A binder for this site on a TonB C-terminal domain-containing protein from Flammeovirga faces a mixed chemical problem: covering greasy side chains and an exposed strand edge without stranding the charged groups nearby.

Target: MRNLFCIIFILLSFDIHAQEANCISKLDSLTGFQIYEQCDVIASPKSGFNKFYKEIANTVKFSSNIKNFSIDPKIFISLIINEDGSVSSIRVLHGKMNMIANKDDFLDLLNNTLWNPAQCFGKPVKSLKIFPIIVCLK

Starting 67-residue minibinder: MKYPVYAVRNYDEDGTITLEFLDENGKPTKPSKKPLFSKEEIEILRKYFPPSKNKKAYVPFLGFRID

Predicted structure:
């Protein structure tokens, strides 16, 4: 039973993996590039997401008047992760960048982070990464 | 002093959002306050973090607590 279960589990993993492989891109009018919004392999920071989030948390300083922006201020940042793992086209999809008092330090961190690029069909592709940042006020 | 809160967004088919908050070790936690989301914010989340594999949408995002 246990040995047969392990074999069946491996076979099921292959079937599930094949069924979920979809790549979806969209033309980005600002750059003219096809930017992938869904990929076979998701882009990830070379340092790992835990360290990446901790670096952001240790870097970001919110405006002293953050309570005046909204009840629960949010900013949605988009990045393009290039085929070589570099970051470009940092944009604000929603919210106001000035809720971050040291926005230049934040943008420098993002621009200098290196990524394992997204992949489609075994090839690195340009991909879109969305980062919600949510401030929980007390 | 604040700690970063890493949160996983879930929502079902009707657009109801349920947040699962994670501590610095990636384990579930329960914050004392749940953030409110506007309709525009929900629409952005639905567009870029749709449900997949018959599961709740799974969205890692960076949450901050300010004391």
């Amino acid at each position: 039973m246990r040995n047969l279960f392990c074999i069946i589990f491996i076979l099921l993993s292959f079937d599930i993996h094949a069924q979920e492989a979809n790549c979806i891109s969209k033309l980005d009018s600002l750059t003219g590039f096809q930017i992938y919004e869904q990929c076979d392999v998701i882009a990830s920071p070379k340092s790992g997401f835990n360290k990446f989030y901790k670096e952001i948390a240790n870097t970001v300083k919110f405006s002293s008047n953050i309570k005046n922006f909204s009840i629960d201020p949010k900013i949605f940042i988009s990045l393009i992760i290039n085929e070589d793992g570099s970051v470009s086209s940092i944009r604000v999809l929603h919210g106001k960048m000035n809720m971050i008092a040291n926005k230049d330090d934040f943008l420098d961190l993002l621009n200098n982070t290196l990524w394992n690029p997204a992949q489609c069909f075994g090839k690195p592709v340009k991909s879109l990464k969305i980062f919600p940042i949510i401030v929980c006020l007390k | 002093m604040k700690y970063p809160v890493y949160a996983v967004r879930n929502y079902d088919e009707d657009g109801t959002i349920t947040l699962e908050f994670l501590d610095e070790n990636g384990k579930p936690t329960k914050p004392s306050k749940k953030p409110l989301f506007s309709k525009e914010e929900i629409e952005i989340l639905r567009k870029y973090f749709p449900p997949s594999k018959n599961k709740k949408a799974y969205v890692p995002f960076l949450g901050f607590r300010i004391d």

All structures and binding effects here are computed estimates that only experiments could confirm. Swaps are in the binder, and the residues they contact are the target's. Each mutant is built on and compared with the current lead, initially the starting design.

## Mutant 1

Problem: Strand residue Pro35 touches Asp72, Ile134 and Cys136; Pro60 grazes Tyr53 and Pro132, and Gly63 grazes Ile134. Any predicted binding penalty from Pro35Glu, Pro60Leu and Gly63Leu?

Solution: Yes, a penalty. Leu60 meets Tyr53 and Leu63 covers Ile134 and Cys136, but Glu35 finds no steady partner. Hydrogen bonds from binder Lys33 to Leu137 and binder Leu36 to Asp72 disappear, perhaps outweighing the added packing.

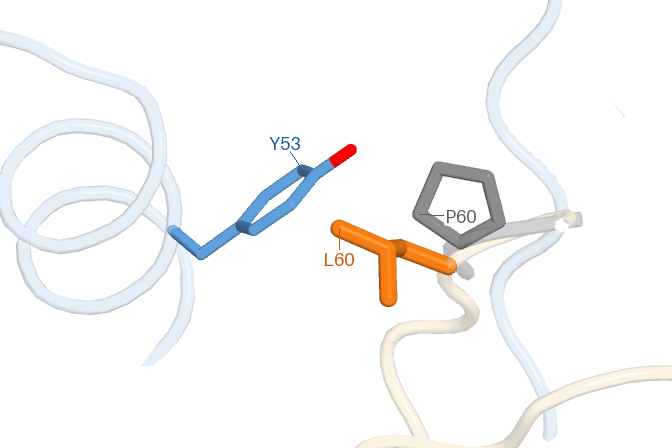
Pro60Leu beside Tyr53, with the old side chain gray, the new orange and target residues blue. Throughout, dashed lines are the polar contacts of just the one model drawn; only those that persist from model to model count as bonds in the text.

## Mutant 2

Problem: In the helix, Glu40 touches His94, while Glu41 lies against Phe76, salt-bridges Lys74 and hydrogen-bonds His94. Loop residue Lys53 has no steady contact. With Glu40Asp, Glu41Asp and Lys53Arg, would predicted binding strengthen?

Solution: No, it would weaken. Asp41 keeps its polar bonds but leaves Phe76, and Asp40 only brushes His94. Shorter reach may cost packing here.

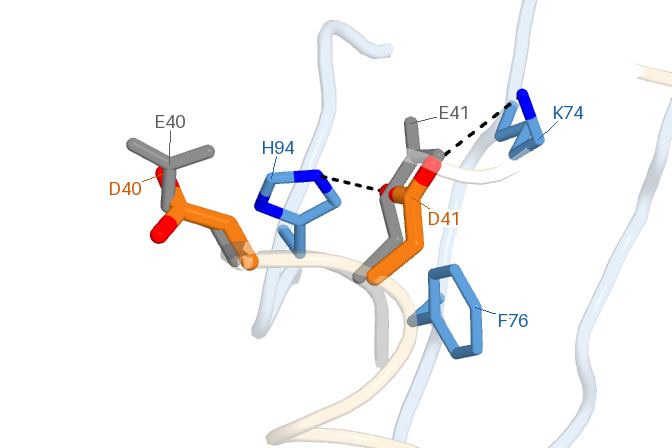
Glu41Asp and Glu40Asp near target Lys74, Phe76 and His94.

## Mutant 3

Problem: Helix residue Tyr48 rests on Leu93, Leu128 and Ile130, Arg65 skims Cys136, and Lys27 has no steady partner. Is predicted binding better after Lys27Asn, Tyr48Phe and Arg65Asp, or not?

Solution: Not better; about unchanged. Phe48 covers the same hydrophobic patch, suggesting the hydroxyl is dispensable. Asp65 still only skims Cys136.

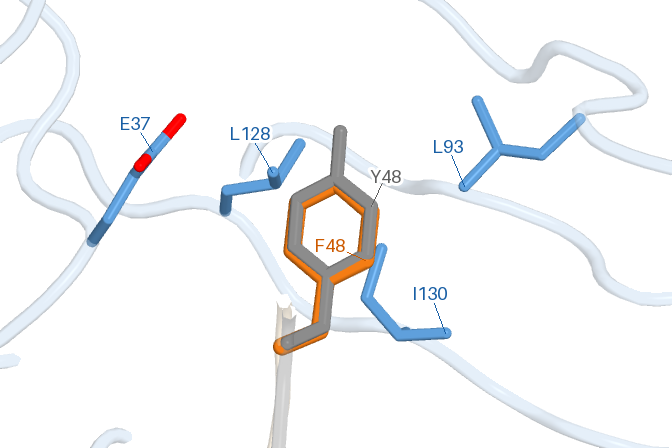
Tyr48Phe with target Glu37, Leu93, Leu128 and Ile130.

## Mutant 4

Problem: Glu24 grazes Lys54, Glu41 engages Lys74, Phe76 and His94, and strand residue Phe61 covers Pro132 and Ile134. Any predicted penalty from Glu24Asp, Glu41Arg and Phe61Leu?

Solution: Yes, a large one, and the binder cannot be placed reliably. Arginine would bring positive charge beside Lys74 and leucine removes a ring, so either could contribute.

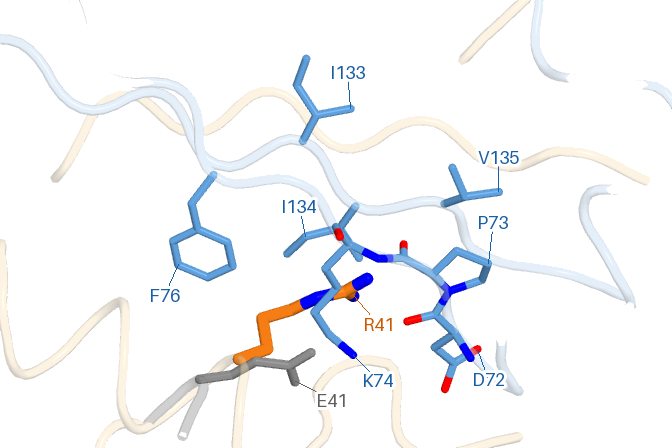
Glu41Arg, overlaid on the earlier design's pose, near target Asp72, Lys74 and Phe76.

## Mutant 5

Problem: In the strands, Pro4 touches Ala57, Glu20 has no steady contact, and Arg65 skims Cys136. With Pro4Leu, Glu20His and Arg65Glu, would predicted binding strengthen?

Solution: Yes, it would, and this becomes the current lead. Glu65 reaches Lys138 and binder Leu62 gains Phe131, while Leu4 and His20 lack steady partners. An acid plausibly suits the lysine, though Asp65 came with no gain and no swap is isolated.

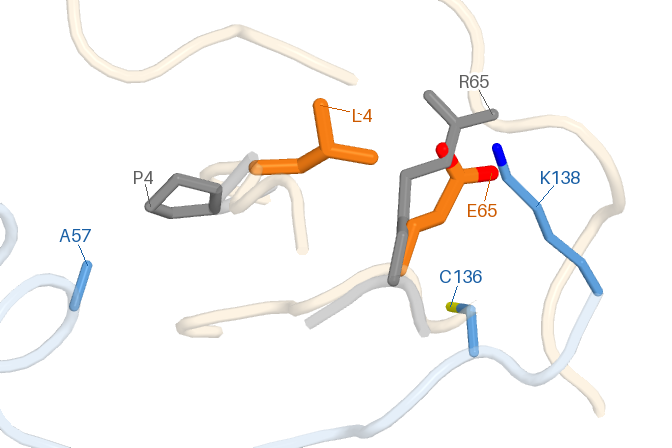
Arg65Glu and Pro4Leu with target Ala57, Cys136 and Lys138.

## Mutant 6

Problem: Loop residue Ser32 touches Lys138, Pro60 grazes Tyr53 and Pro132, and Phe61 here contacts Phe76, Pro132 and Ile134. Is predicted binding better after Ser32Gly, Pro60Val and Phe61His, or not?

Solution: Not better; much the same. Gly32 releases Lys138, and binder Leu62 loses its backbone bond to Pro132. His61 leaves Phe76 but retains Pro132 and Ile134, so another flat ring may suffice.

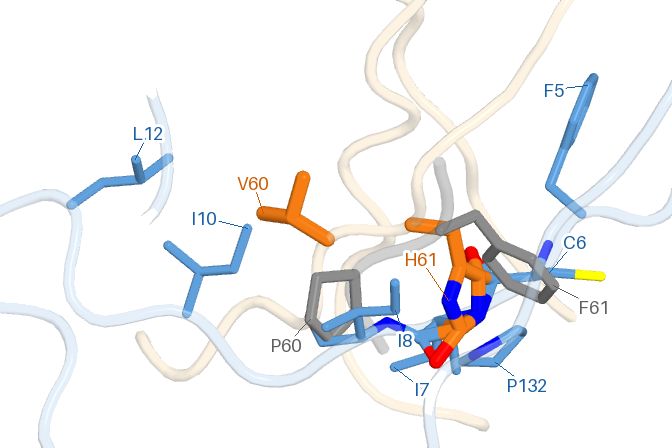
Phe61His and Pro60Val with target Pro132 and N-terminal residues including Phe5, Ile8 and Leu12.

## Mutant 7

Problem: Strand residue Val8 has no steady partner, Pro35 touches Ile134 and Cys136, and Gly63 grazes Ile134. Any predicted penalty from Val8Pro, Pro35Glu and Gly63Leu?

Solution: None; it's a bonus, and this becomes the current lead. Glu35 salt-bridges Lys74 despite nearby Asp72, and Leu63 covers Ile134 and Cys136, plausibly burying surface that glycine leaves open. The binder's N-terminus also shifts, bringing Lys2 to target Ala57. Mutant 1 shares the last two swaps, so its loss may reflect Pro60Leu or the different background.

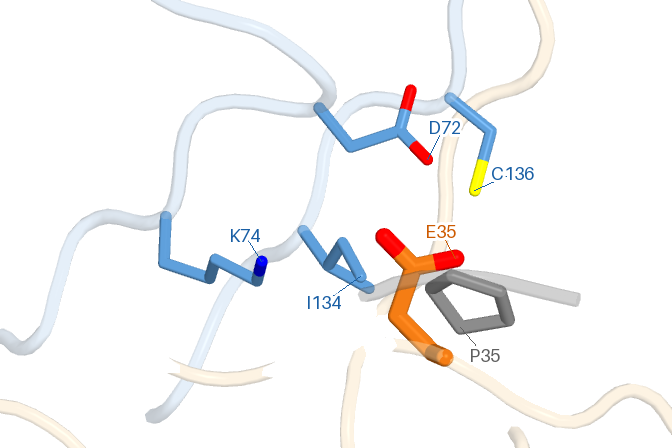
Pro35Glu with target Asp72, Lys74, Ile134 and Cys136.

## Mutant 8

Problem: Leu4 now touches Tyr53, loop residue Glu24 meets Asn50, and Lys33 meets Cys136. With Leu4Glu, Glu24Leu and Lys33Glu, would predicted binding strengthen?

Solution: No, it would stay about the same. Glu4 only brushes Asn50, Leu24 moves to Lys54, and Glu33 loses contact. These peripheral positions seem to contribute little.

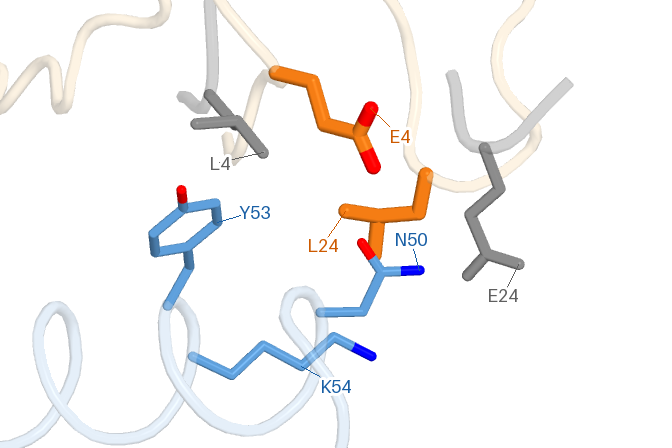
Glu24Leu and Leu4Glu with target Asn50, Tyr53 and Lys54.

## Mutant 9

Problem: Glu41 engages Lys74, Phe76 and His94, Tyr48 covers the Leu93 patch, and Phe61 covers Pro132 and Ile134. Is predicted binding better after Glu41Asp, Tyr48Phe and Phe61Tyr, or not?

Solution: Not. It's far worse. Both rings keep their partners, but Asp41 loses Phe76 and the salt bridge. Tyr61's hydroxyl may also be awkward on this nonpolar surface, although its contacts show no problem.

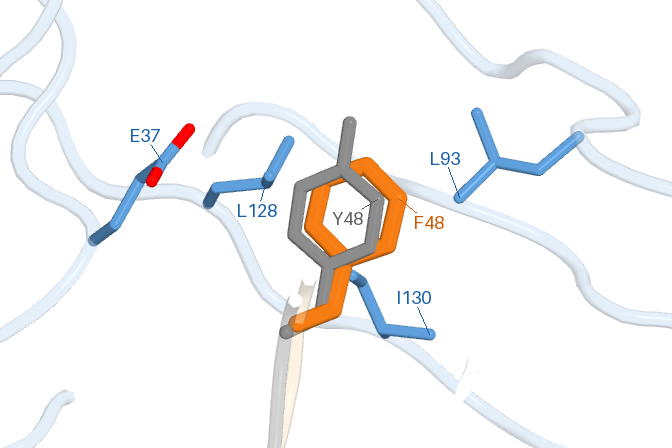
Tyr48Phe beside target Leu93, Leu128, Ile130 and Glu37.

## Mutant 10

Problem: Glu35 salt-bridges Lys74 beside Asp72, Glu41 engages Lys74, Phe76 and His94, and Tyr48 covers the Leu93 patch. Any predicted penalty from Glu35Phe, Glu41Asp and Tyr48Phe?

Solution: None, and no bonus either. Phe35 spreads over Asp72, Ile134 and Cys136, Phe48 keeps its patch, and Asp41 retains only Phe76. Since mutant 9 shares the last two swaps, either Tyr61 is costly there or Phe35's packing compensates here for lost salt bridges.

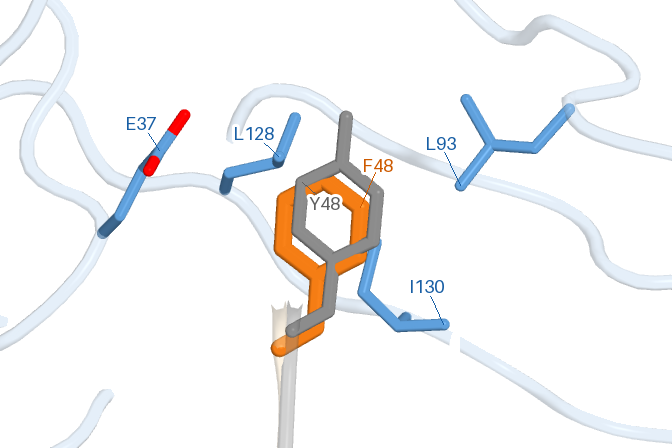
Tyr48Phe near target Glu37, Leu93, Leu128 and Ile130.

## Mutant 11

Problem: Loop residue Phe49 touches Ile130 and Pro132, and Phe61 covers Pro132 and Ile134. Binder Ile66 contacts Val135 and Leu137 and makes backbone bonds with Cys136 and Lys138. With Phe49Ile, Phe61Leu and Ile66Pro, would predicted binding strengthen?

Solution: No, it would weaken sharply. Ile49 loses Ile130, Leu61 keeps its partners, and Pro66 retains only Leu137. Proline has no amide hydrogen to donate, which probably helps unzip the strand pairing.

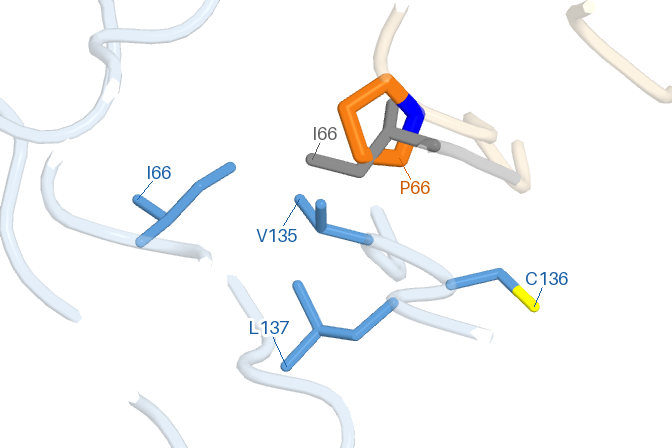
Binder Ile66Pro with the target's Ile66, Val135, Cys136 and Leu137.

## Mutant 12

Problem: Loop residue Phe37 touches Lys74, Glu41 engages Lys74, Phe76 and His94, and Phe61 covers Pro132 and Ile134. Is predicted binding better after Phe37Trp, Glu41Trp and Phe61Val, or not?

Solution: Not. It's much worse. Trp37 shifts to Ile134, Trp41 merely touches Lys74, and binder Glu35 also loses its salt bridge. Bulky rings may disrupt this polar corner, while Val61 keeps its partners but offers them less surface.

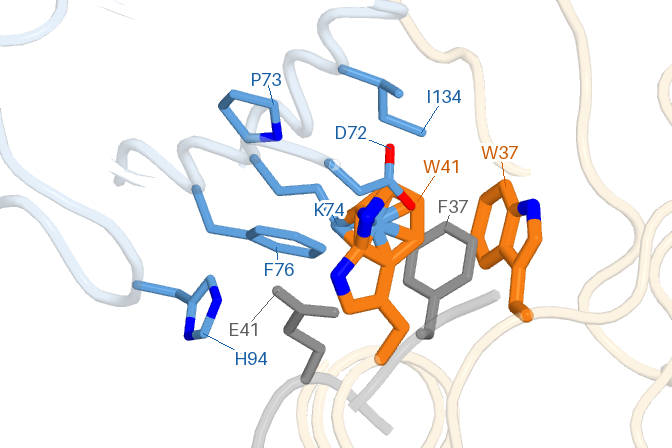
Glu41Trp and Phe37Trp with target Lys74, Phe76, His94 and Ile134.

## Mutant 13

Problem: Leu4 touches Tyr53. On the pairing strand, Phe64 nestles among Ala57, Val60, Phe62 and Ile133, and binder Ile66 contacts Val135 and Leu137. Any predicted penalty from Leu4Val, Phe64Met and Ile66Asn?

Solution: Yes, a penalty. Val4 keeps Tyr53, but Met64 loses Ala57. Asn66 trades Val135 and Leu137 for Phe62 and drops the Lys138 backbone bond. Poorer hydrophobic filling is a likely cause.

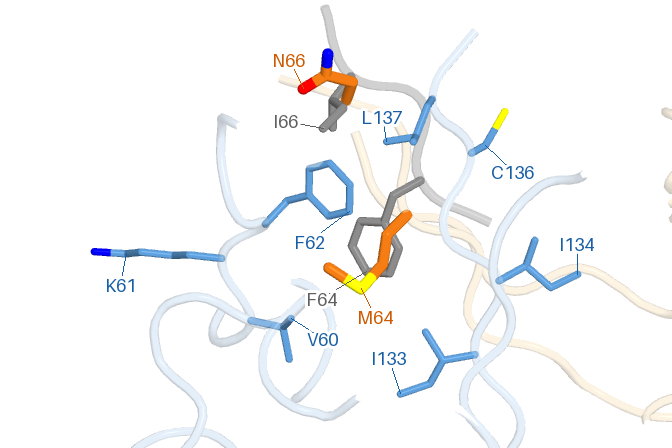
Phe64Met and Ile66Asn with target Val60, Phe62, Ile133 and Leu137.

## Mutant 14

Problem: Glu24 meets Asn50, Phe49 touches Ile130 and Pro132, and Glu65 skims Cys136 and Lys138. With Glu24Thr, Phe49Tyr and Glu65Gln, would predicted binding strengthen?

Solution: No, it would weaken. Thr24 moves to Lys54, Tyr49 exchanges packing against Ile130 for a hydrogen bond to its backbone, and Gln65 leaves Lys138. That bond may not repay the lost packing and charge.

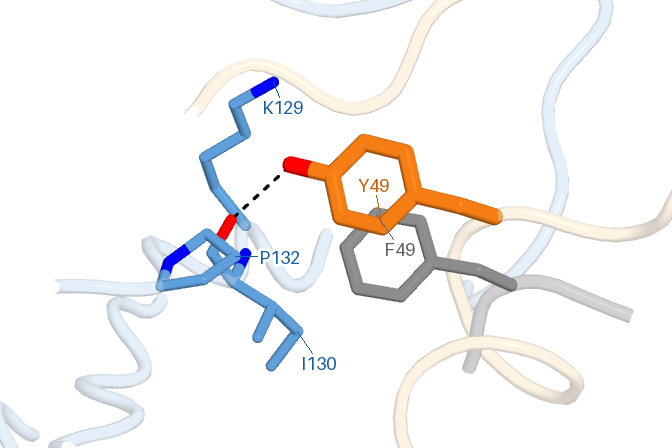
Phe49Tyr with target Lys129, Ile130 and Pro132.

## Mutant 15

Problem: Leu4 touches Tyr53, Tyr48 covers Leu93, Leu128 and Ile130, and Leu63 covers Ile134 and Cys136. Is predicted binding better after Leu4Met, Tyr48Leu and Leu63Ala, or not?

Solution: Not. It's far worse. Met4 keeps Tyr53, but Leu48 reaches only Ile130 and Ala63 scarcely meets its partners. Binder Glu35 and Glu40 also lose polar bonds. The smaller side chains probably leave hydrophobic surface uncovered.

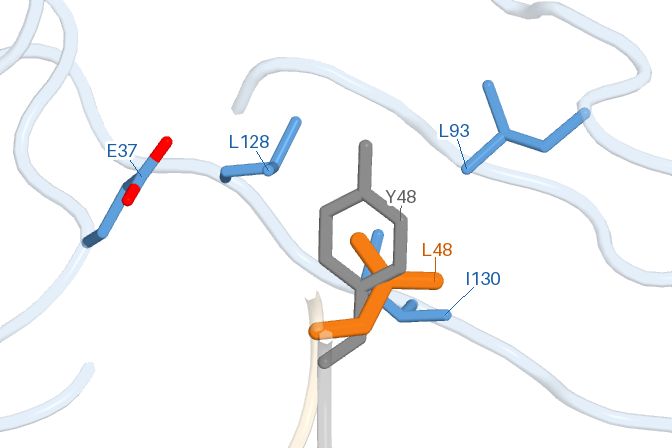
Tyr48Leu with target Glu37, Leu93, Leu128 and Ile130.

## Mutant 16

Problem: Strand residue Leu19 grazes Ile134, Phe49 touches Ile130 and Pro132, and Glu65 skims Cys136 and Lys138. Any predicted penalty from Leu19Val, Phe49Arg and Glu65Val?

Solution: Yes, a large one, with no trustworthy binding pose. Arginine on a nonpolar patch is a plausible cause, though the other swaps may contribute.

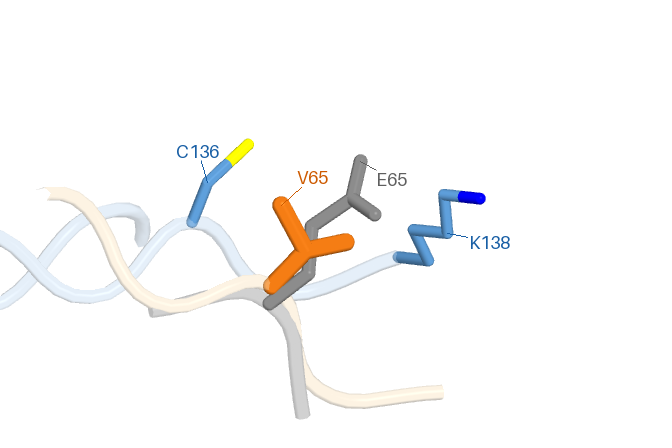
Glu65Val with target Cys136 and Lys138.

## What this target wants

The best design is mutant 7, carrying Pro4Leu, Val8Pro, Glu20His, Pro35Glu, Gly63Leu and Arg65Glu. Its modelled interface is confident, and its predicted binding is far better than the start's.

Final sequence: MKYLVYAPRNYDEDGTITLHFLDENGKPTKPSKKELFSKEEIEILRKYFPPSKNKKAYVPFLLFEID

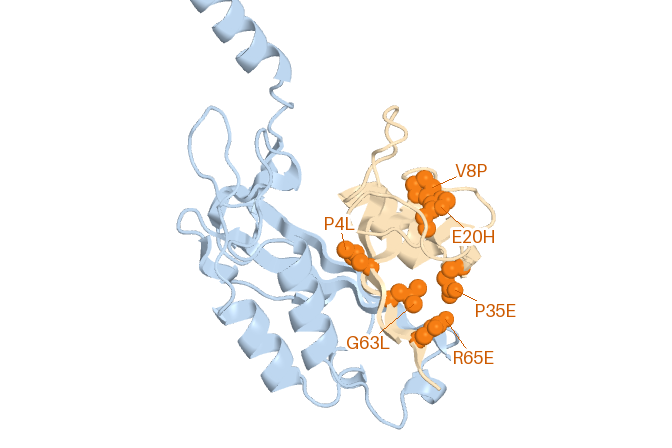
The final complex, target pale blue and binder pale orange, with changed side chains as orange spheres.

The predictions favor a binder strand whose Leu62, Phe64 and Ile66 pair with the target backbone from Pro132 to Lys138 while burying large hydrophobic side chains, supported by Leu63. They favor rings at binder positions 48 (tyrosine or phenylalanine), 49 (phenylalanine) and 61 (phenylalanine, possibly histidine), covering the surface from Leu93 to Ile134. Binder Glu41 suits target Lys74 and His94, position 35 accepts glutamate or phenylalanine, and Glu65 may help near Lys138.

Because swaps come in groups, the cautions are inferences: avoid proline or asparagine at binder position 66, arginine or tryptophan at 41, arginine at 49, tyrosine at 49 or 61, and smaller aliphatic replacements for the rings or Leu63.